# Nanobody mutations at the surface of a NUDIX domain protein

The site on this NUDIX domain-containing protein, from a candidate division NC10 bacterium, poses a mixed chemical problem. Its β-strands expose aromatic and aliphatic side chains, while positively charged arginines lie along the margins. A binder must fit the nonpolar surface and accommodate the charges beside it.

The target, possibly one domain of a larger protein, has the sequence: MPATAAIVVGARGVLLCRRAAAPHRGSWDLPGGFLEAGERPERGLRREVREELGARVRRARFVGFEIDRYGAGGAPVLVLVFAVRLSGRIRAGSDVSEVRWFPRDAIPWRRIGFAAIRRALRAYVSAR

The starting binder is a 118-residue nanobody: QVKLEESGGGLVQAGGSLRLSCAASGRTFSLLLMGWFRQTPGKERELVAAIFLGDGDPHYADSVKGRFTISRDNAKSTVYLQMNSLKPEDTAVYYCAAVDLEDPKEYWGPGTQVTVSS

A model of the two together, with the target as the first chain:
Amino acid sequence: MPATAAIVVGARGVLLCRRAAAPHRGSWDLPGGFLEAGERPERGLRREVREELGARVRRARFVGFEIDRYGAGGAPVLVLVFAVRLSGRIRAGSDVSEVRWFPRDAIPWRRIGFAAIRRALRAYVSAR
Amino acid sequence: QVKLEESGGGLVQAGGSLRLSCAASGRTFSLLLMGWFRQTPGKERELVAAIFLGDGDPHYADSVKGRFTISRDNAKSTVYLQMNSLKPEDTAVYYCAAVDLEDPKEYWGPGTQVTVSS
Repeated sequence: MPATAAIVVGARGVLLCRRAAAPHRGSWDLPGGFLEAGERPERGLRREVREELGARVRRARFVGFEIDRYGAGGAPVLVLVFAVRLSGRIRAGSDVSEVRWFPRDAIPWRRIGFAAIRRALRAYVSAR
Repeated sequence: QVKLEESGGGLVQAGGSLRLSCAASGRTFSLLLMGWFRQTPGKERELVAAIFLGDGDPHYADSVKGRFTISRDNAKSTVYLQMNSLKPEDTAVYYCAAVDLEDPKEYWGPGTQVTVSS
């Protein structure tokens, strides 16, 4: 049951989404979500970005993967991680209560709910 | 399960070339992707190149784009990394990685050292 995650970087830093649902309600997350049956990773990424942000993917580059549990006692989830540039206006939608840019030195590491997302983002940021 | 075996590392002068190979054996039919990560001491592993096995689309780190080429042998569950125009900053341990779609597991090779001298 793979999921995608988008690392969106711009002049204002890294874009995070605040979760509106369990697991980790109220924590910060990357845009993205589970693939649908038979869905190719980049197509799923574009669909989730539209649903959660109302924006379009201008460019996506695969940068790595992580495996983690979805909630307490949950099944392992493969997360495919992409570096993404967006176009269009950004608005919170779907299971996202808030979208916010964080400067690189102000990323709220302790408030990122999923360990896989925290590891992915830290690996990306430390390599740049 | 899946076992990964890298070969082709070594010492090379700057500007030179190396070709890494990674053979996957075992239950390989459900692999989603294969690729290469590298690691220098004190730093996190970083993606070098990967290929999604369904459609064969390659992906590269910006630092290697245009110099490295990932390819696969469709019959043998093997991926190759052609590394041209090597630089001292490419010096690292290179790890082959594979990810299974059906049973979400990551598989890693033991790693192969690439050293680029100036």

All structures and outcomes here are computed predictions, with no affinity measurements behind them. Numbering runs sequentially along each chain and follows no antibody scheme. Mutations always refer to the binder, and each candidate is built from and compared with the best design so far, called the working design.

In the starting model, binder L33, F37, A97, V99, E106 and W108 gather around target F65, while binder L33, L47, A50, F52 and H59 meet target F62. Binder D55 and D57 form salt bridges with target R40, and binder D62 forms one with target R61.

## Candidate 1: F52Y and L101Y

With F52Y in CDR2 and L101Y in CDR3, the modelled interface deteriorates sharply. Binder F52 lies against target P41, F62 and L80, whereas tyrosine keeps only P41, and the pose shifts. At position 101, tyrosine touches target P2 as leucine does. The added hydroxyl at 52 may fit poorly among nonpolar neighbors, although the two mutations are not tested separately. Neither is kept.

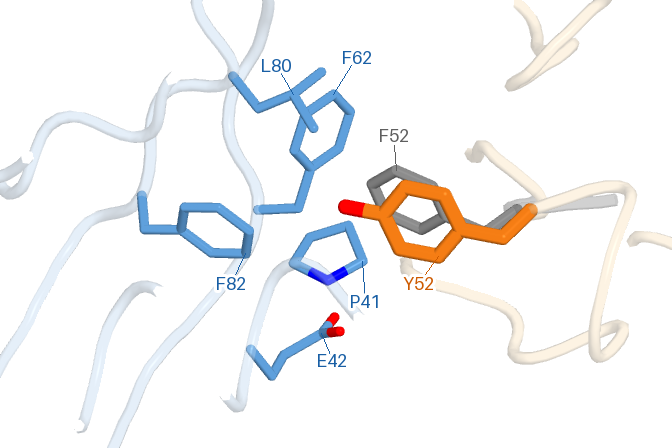
F52Y near target P41, F62 and L80, with the old side chain in gray, the new one in orange and target residues in blue. Each close-up shows one of several predicted models, with close polar atoms joined by dashes; the text follows the consensus of the predictions, so the two can differ.

## Candidate 2: D57S

The calculation favors D57S in CDR2. The aspartate forms a salt bridge with target R40, while serine makes no lasting contact, so the contacts do not explain the gain. One possibility is that the bridge adds little because binder D55 already pairs with the same arginine. This candidate becomes the working design.

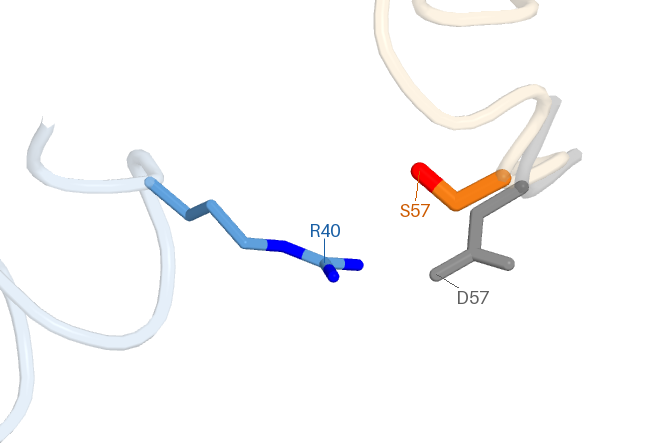
D57S beside target R40.

## Candidate 3: E106P

E106P in CDR3 is predicted to destabilize the complex. Both side chains rest on target F65 and I67. Elsewhere, binder L32 gains target P41, binder F52 gains target F82, and binder H59 forms a hydrogen bond to the backbone of target F62. Binder D62 loses its packing against target R61, however, and binder P104 leaves target P76. Proline restricts the backbone and lacks an amide hydrogen, so it may distort the loop's fit. E106 is retained.

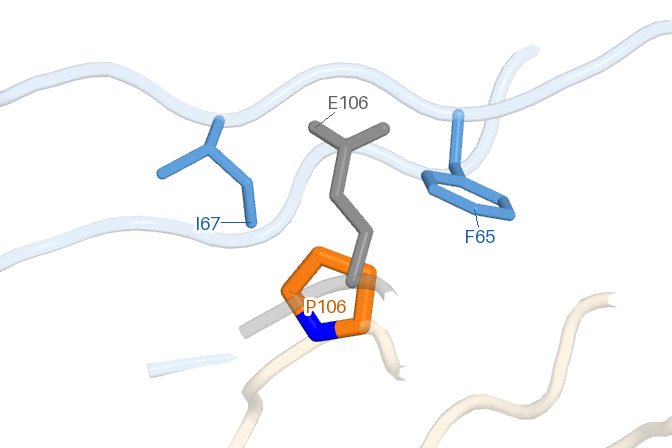
E106P with target F65 and I67.

## Candidate 4: H59Q and P104F

Combining H59Q in CDR2 with P104F in CDR3 is strongly disfavored by the calculation. Glutamine preserves the histidine's contact with target F62, but without a flat ring. Phenylalanine at 104 gives up the proline's contact with target P76 and reaches M1 and P2 at the target's N-terminus. That chain end may be a poor anchor, though either mutation could be responsible. The working design is unchanged.

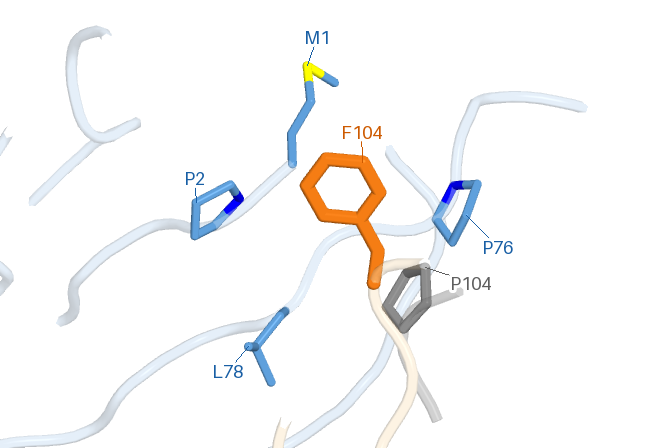
P104F with target M1, P2, P76 and L78.

## Candidate 5: L32Y and S57D

The modelled interface improves with L32Y in CDR1 and the reversion S57D. Leucine at 32 touches only target L80, while tyrosine spans P2, L78 and L80. The restored D57 again pairs with target R40. Binder P104 gains target I67, while binder L33 and D55 lose their packing against target F62 and R40, respectively.

This candidate differs from the start by L32Y alone and outperforms a design that already surpasses the start, so the tyrosine is itself favored. Its broad ring probably covers nonpolar surface that leucine cannot reach. The working design now carries Y32 and D57.

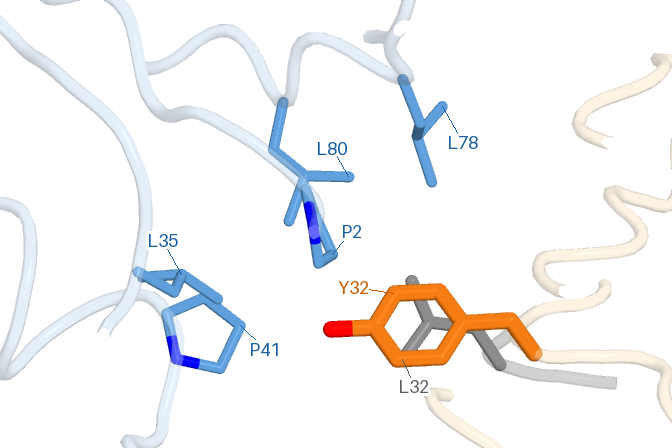
L32Y among target P2, L35, P41, L78 and L80.

## Candidate 6: Y32T and P104I

Y32T together with P104I is predicted to destabilize the complex substantially. Threonine holds none of the tyrosine's contacts with target P2, L78 and L80. Isoleucine at 104 keeps target P76 and exchanges I67 for V77 and L78. Binder L33 regains target F62, but binder F52 loses target P41 and the bridge from binder D57 to target R40 breaks. Uncovering the patch beneath Y32 is a plausible cause, though the pair does not isolate it. Both mutations are dropped.

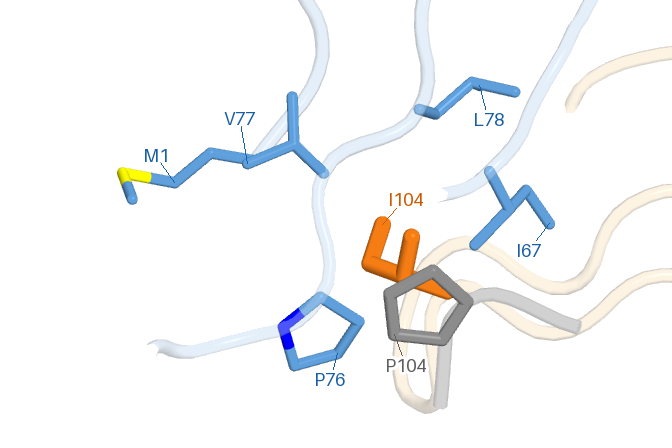
P104I with target I67, P76, V77 and L78.

## Candidate 7: F52H, D55E and E106S

F52H, D55E and E106S produce a large deterioration in the modelled interface. The more polar histidine leaves target P41, F62 and L80 and only grazes E42. Glutamate at 55 replaces the salt bridge to target R40 with a hydrogen bond involving backbone atoms, and the short serine at 106 keeps target F65 but loses I67. Binder Y32 also slips off target P2 and L80, and binder D62 no longer packs against target R61. The losses are too widespread to assign to one mutation, and none of the three is kept.

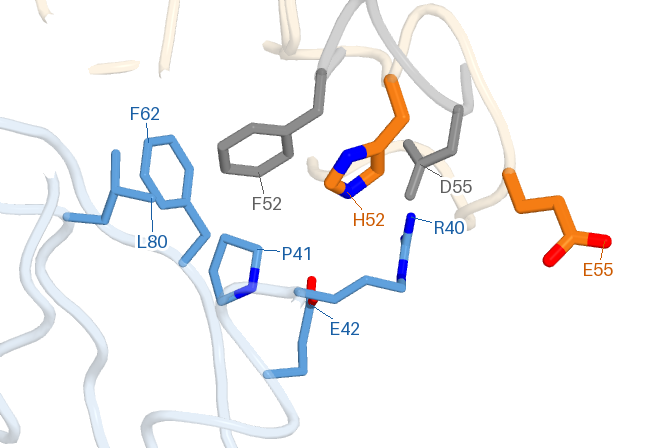
F52H and D55E near target R40, P41, E42, F62 and L80.

## Candidate 8: G54R, P104I and E106M

The calculation disfavors the combination of G54R, P104I and E106M. Position 54 in CDR2 has no stable target contact as either glycine or arginine. Isoleucine at 104 again keeps target P76 and trades I67 for V77 and L78, while methionine at 106 adds target E66 to F65 and I67.

Binder L33 gains target F62, and binder L47 gains target G64 and F65. In exchange, binder Y32 loses target L80, binder F37 loses target G64, and binder D57 loses its bridge to target R40. The new packing thus appears to come at the expense of existing contacts, and the working design stands.

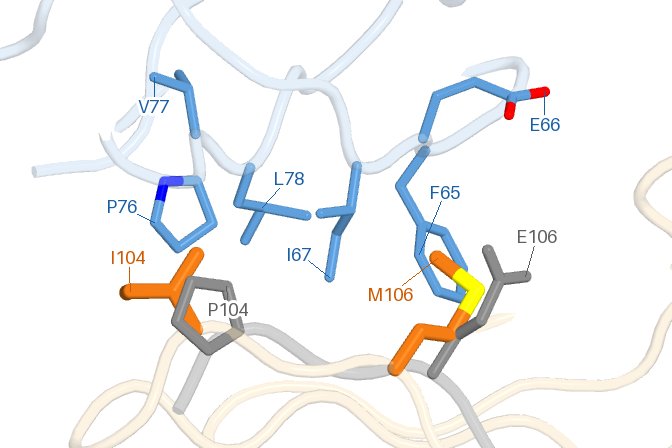
P104I and E106M along target F65, E66, I67, P76, V77 and L78.

## Candidate 9: F52I, D55Y and K105Y

A marked destabilization is predicted for F52I, D55Y and K105Y. Isoleucine at 52 reaches target P41 but not F62 or L80, although binder L33 regains target F62. Tyrosine at 55 lies against target R40 and P41 and forms a hydrogen bond to the backbone of target E39, but cannot replace the aspartate's charge pairing with R40. In CDR3, position 105 only brushes target I67 before and after. The lost ring at 52 and the lost charge at 55 may both contribute. The candidate is set aside.

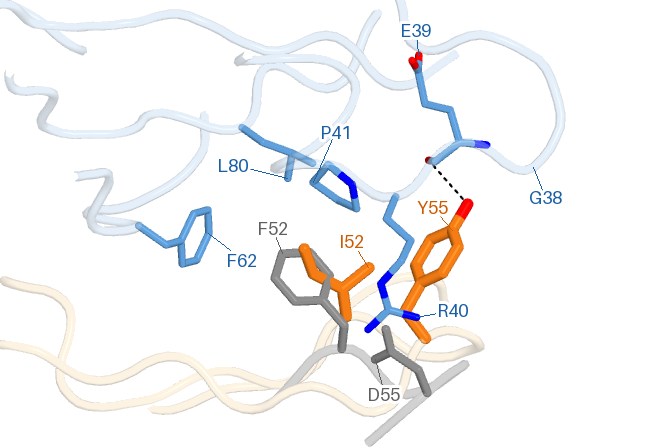
D55Y and F52I near target E39, R40, P41, F62 and L80.

## Candidate 10: K105R

K105R leaves the modelled interface about as favorable as before. Arginine keeps the positive charge and, like lysine, makes only glancing contact with target I67, which suggests a peripheral position. Binder D55 gains packing against target R40 as binder D57 loses its bridge there. The working design keeps K105.

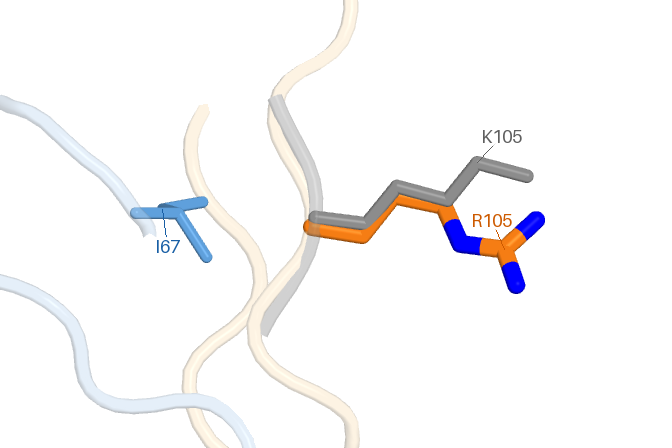
K105R next to target I67.

## Candidate 11: F52M and K105W

The pair F52M and K105W is heavily disfavored by the calculation. No reliable binding pose emerges, so the new side chains cannot be assigned contacts. Flexible methionine may be a poor substitute for the ring that spans target P41, F62 and L80, but a bulky tryptophan near target I67 could also interfere. Neither mutation is carried forward.

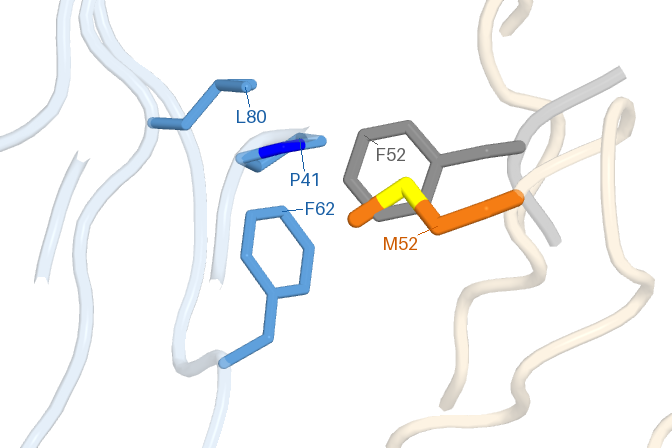
F52M with target P41, F62 and L80.

## Candidate 12: V99I

The modelled interface deteriorates greatly with V99I in CDR3. Both residues touch target F65 and L78, while binder L33 gains target F62 and binder P104 loses target I67. These modest changes do not account for the size of the effect. Valine may already fill the available space, leaving no room for an extra methylene group. V99 stays.

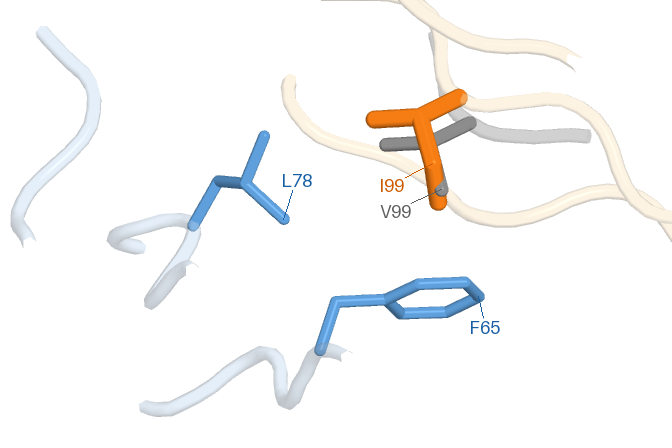
V99I against target F65 and L78.

## Candidate 13: G54R, P58T and P104I

G54R, P58T and P104I are together predicted to stabilize the complex. The two CDR2 positions, 54 and 58, make no persistent target contact before or after. Isoleucine at 104 now keeps both of the proline's partners, target I67 and P76, and adds V77 and L78. Binder L33 and D55 regain packing against target F62 and R40, respectively, although binder K65 comes close to the like charge of target R59.

The wider nonpolar coverage at 104 may help, but P104I also appears in disfavored candidates 6 and 8, where it loses target I67. Candidate 8 shares G54R as well, so the difference lies in adding P58T, retaining E106, or both. All three mutations enter the working design.

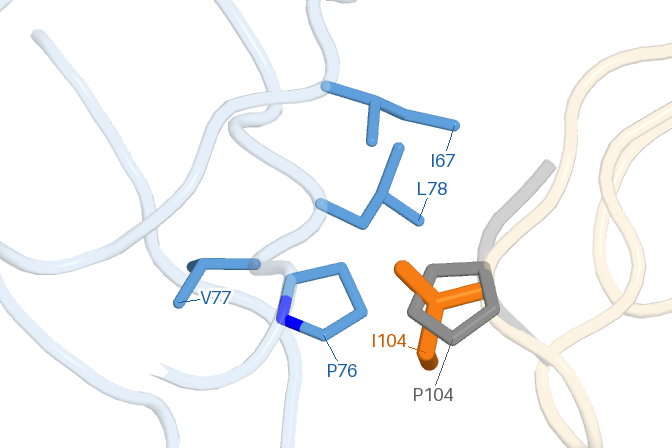
P104I against target I67, P76, V77 and L78.

## Candidate 14: Y32L, A97T and L101Y

Y32L, A97T and L101Y are disfavored as a set. Leucine at 32 retains only target L80, giving up P2 and L78. Threonine at 97 in CDR3 touches target F65 as alanine does, but brings a polar group near the ring. Tyrosine at 101 loses the leucine's contact with target P2. The result agrees with the earlier preference for Y32, though all three mutations may contribute. None is adopted.

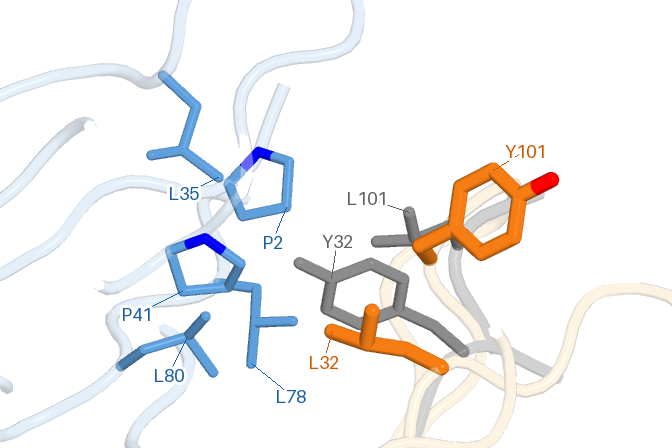
Y32L and L101Y near target P2, L35, P41, L78 and L80.

## Candidate 15: Y32F, F52M and I104L

With Y32F, F52M and I104L, the predicted destabilization is large. Phenylalanine at 32 holds only target L78, and methionine at 52 keeps none of the contacts with target P41, F62 and L80. Leucine at 104 loses target V77 and L78 and merely skims I67 and P76. Binder D55 loses packing against target R40, and target R59 loses both its bridge to binder D62 and its proximity to binder K65. Three nonpolar patches loosen at once, suggesting that shape matters as well as hydrophobicity. The working design is retained.

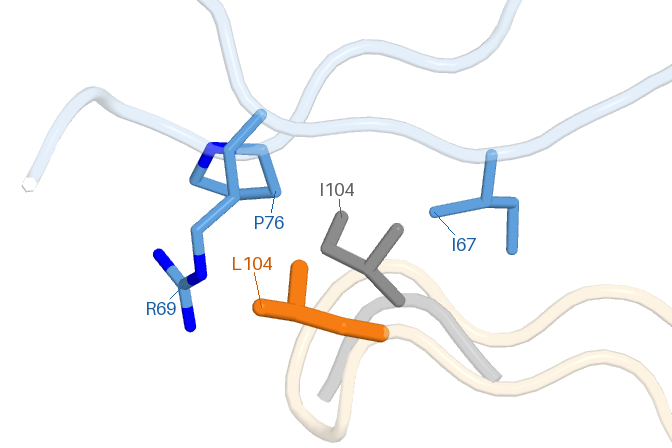
I104L near target I67, R69 and P76, with the old binder superimposed on the new pose.

## The resulting design

Candidate 13 is the best design overall, carrying L32Y, G54R, P58T and P104I relative to the start. The calculation favors it by a wide margin over the starting nanobody and models its interface with confidence.

Its sequence is: QVKLEESGGGLVQAGGSLRLSCAASGRTFSLYLMGWFRQTPGKERELVAAIFLRDGDTHYADSVKGRFTISRDNAKSTVYLQMNSLKPEDTAVYYCAAVDLEDIKEYWGPGTQVTVSS

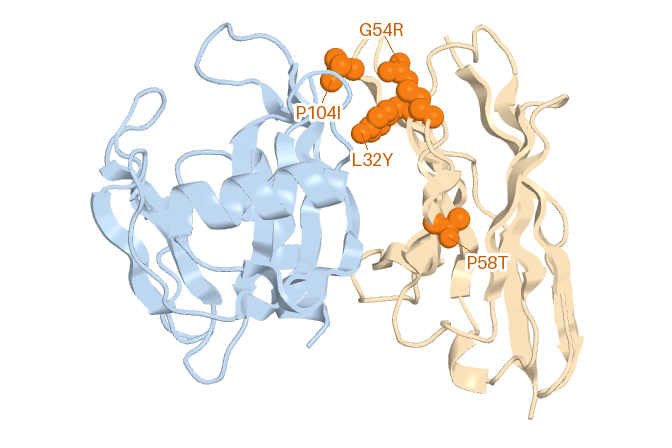
The final complex, with the target in pale blue, the binder in pale orange and side chains that differ from the start as orange spheres.

## What the predictions favor at this site

The predictions favor closely fitted nonpolar coverage of target F62, F65, I67, L78 and L80 and the nearby prolines. On the binder, tyrosine at 32 spans target P2, L78 and L80, and phenylalanine at 52 spans target P41, F62 and L80. Every candidate that replaces F52 is strongly disfavored, although each also carries other mutations. Position 99 prefers valine to isoleucine against target F65 and L78, while isoleucine at 104 is favored only in the combination where it also retains target I67. Binder L33, F37, L47, A50, H59, A97, L101, E106 and W108 complete the packing, though several are never varied.

At the margins, the best model pairs binder D55 and D57 with target R40, and binder D62 with target R59 and R61. The D57 bridge appears dispensable, and position 105 accepts either lysine or arginine. The calculations argue against proline at 106, extra bulk at 99, smaller side chains at 32, and new contacts that come at the cost of the central nonpolar packing.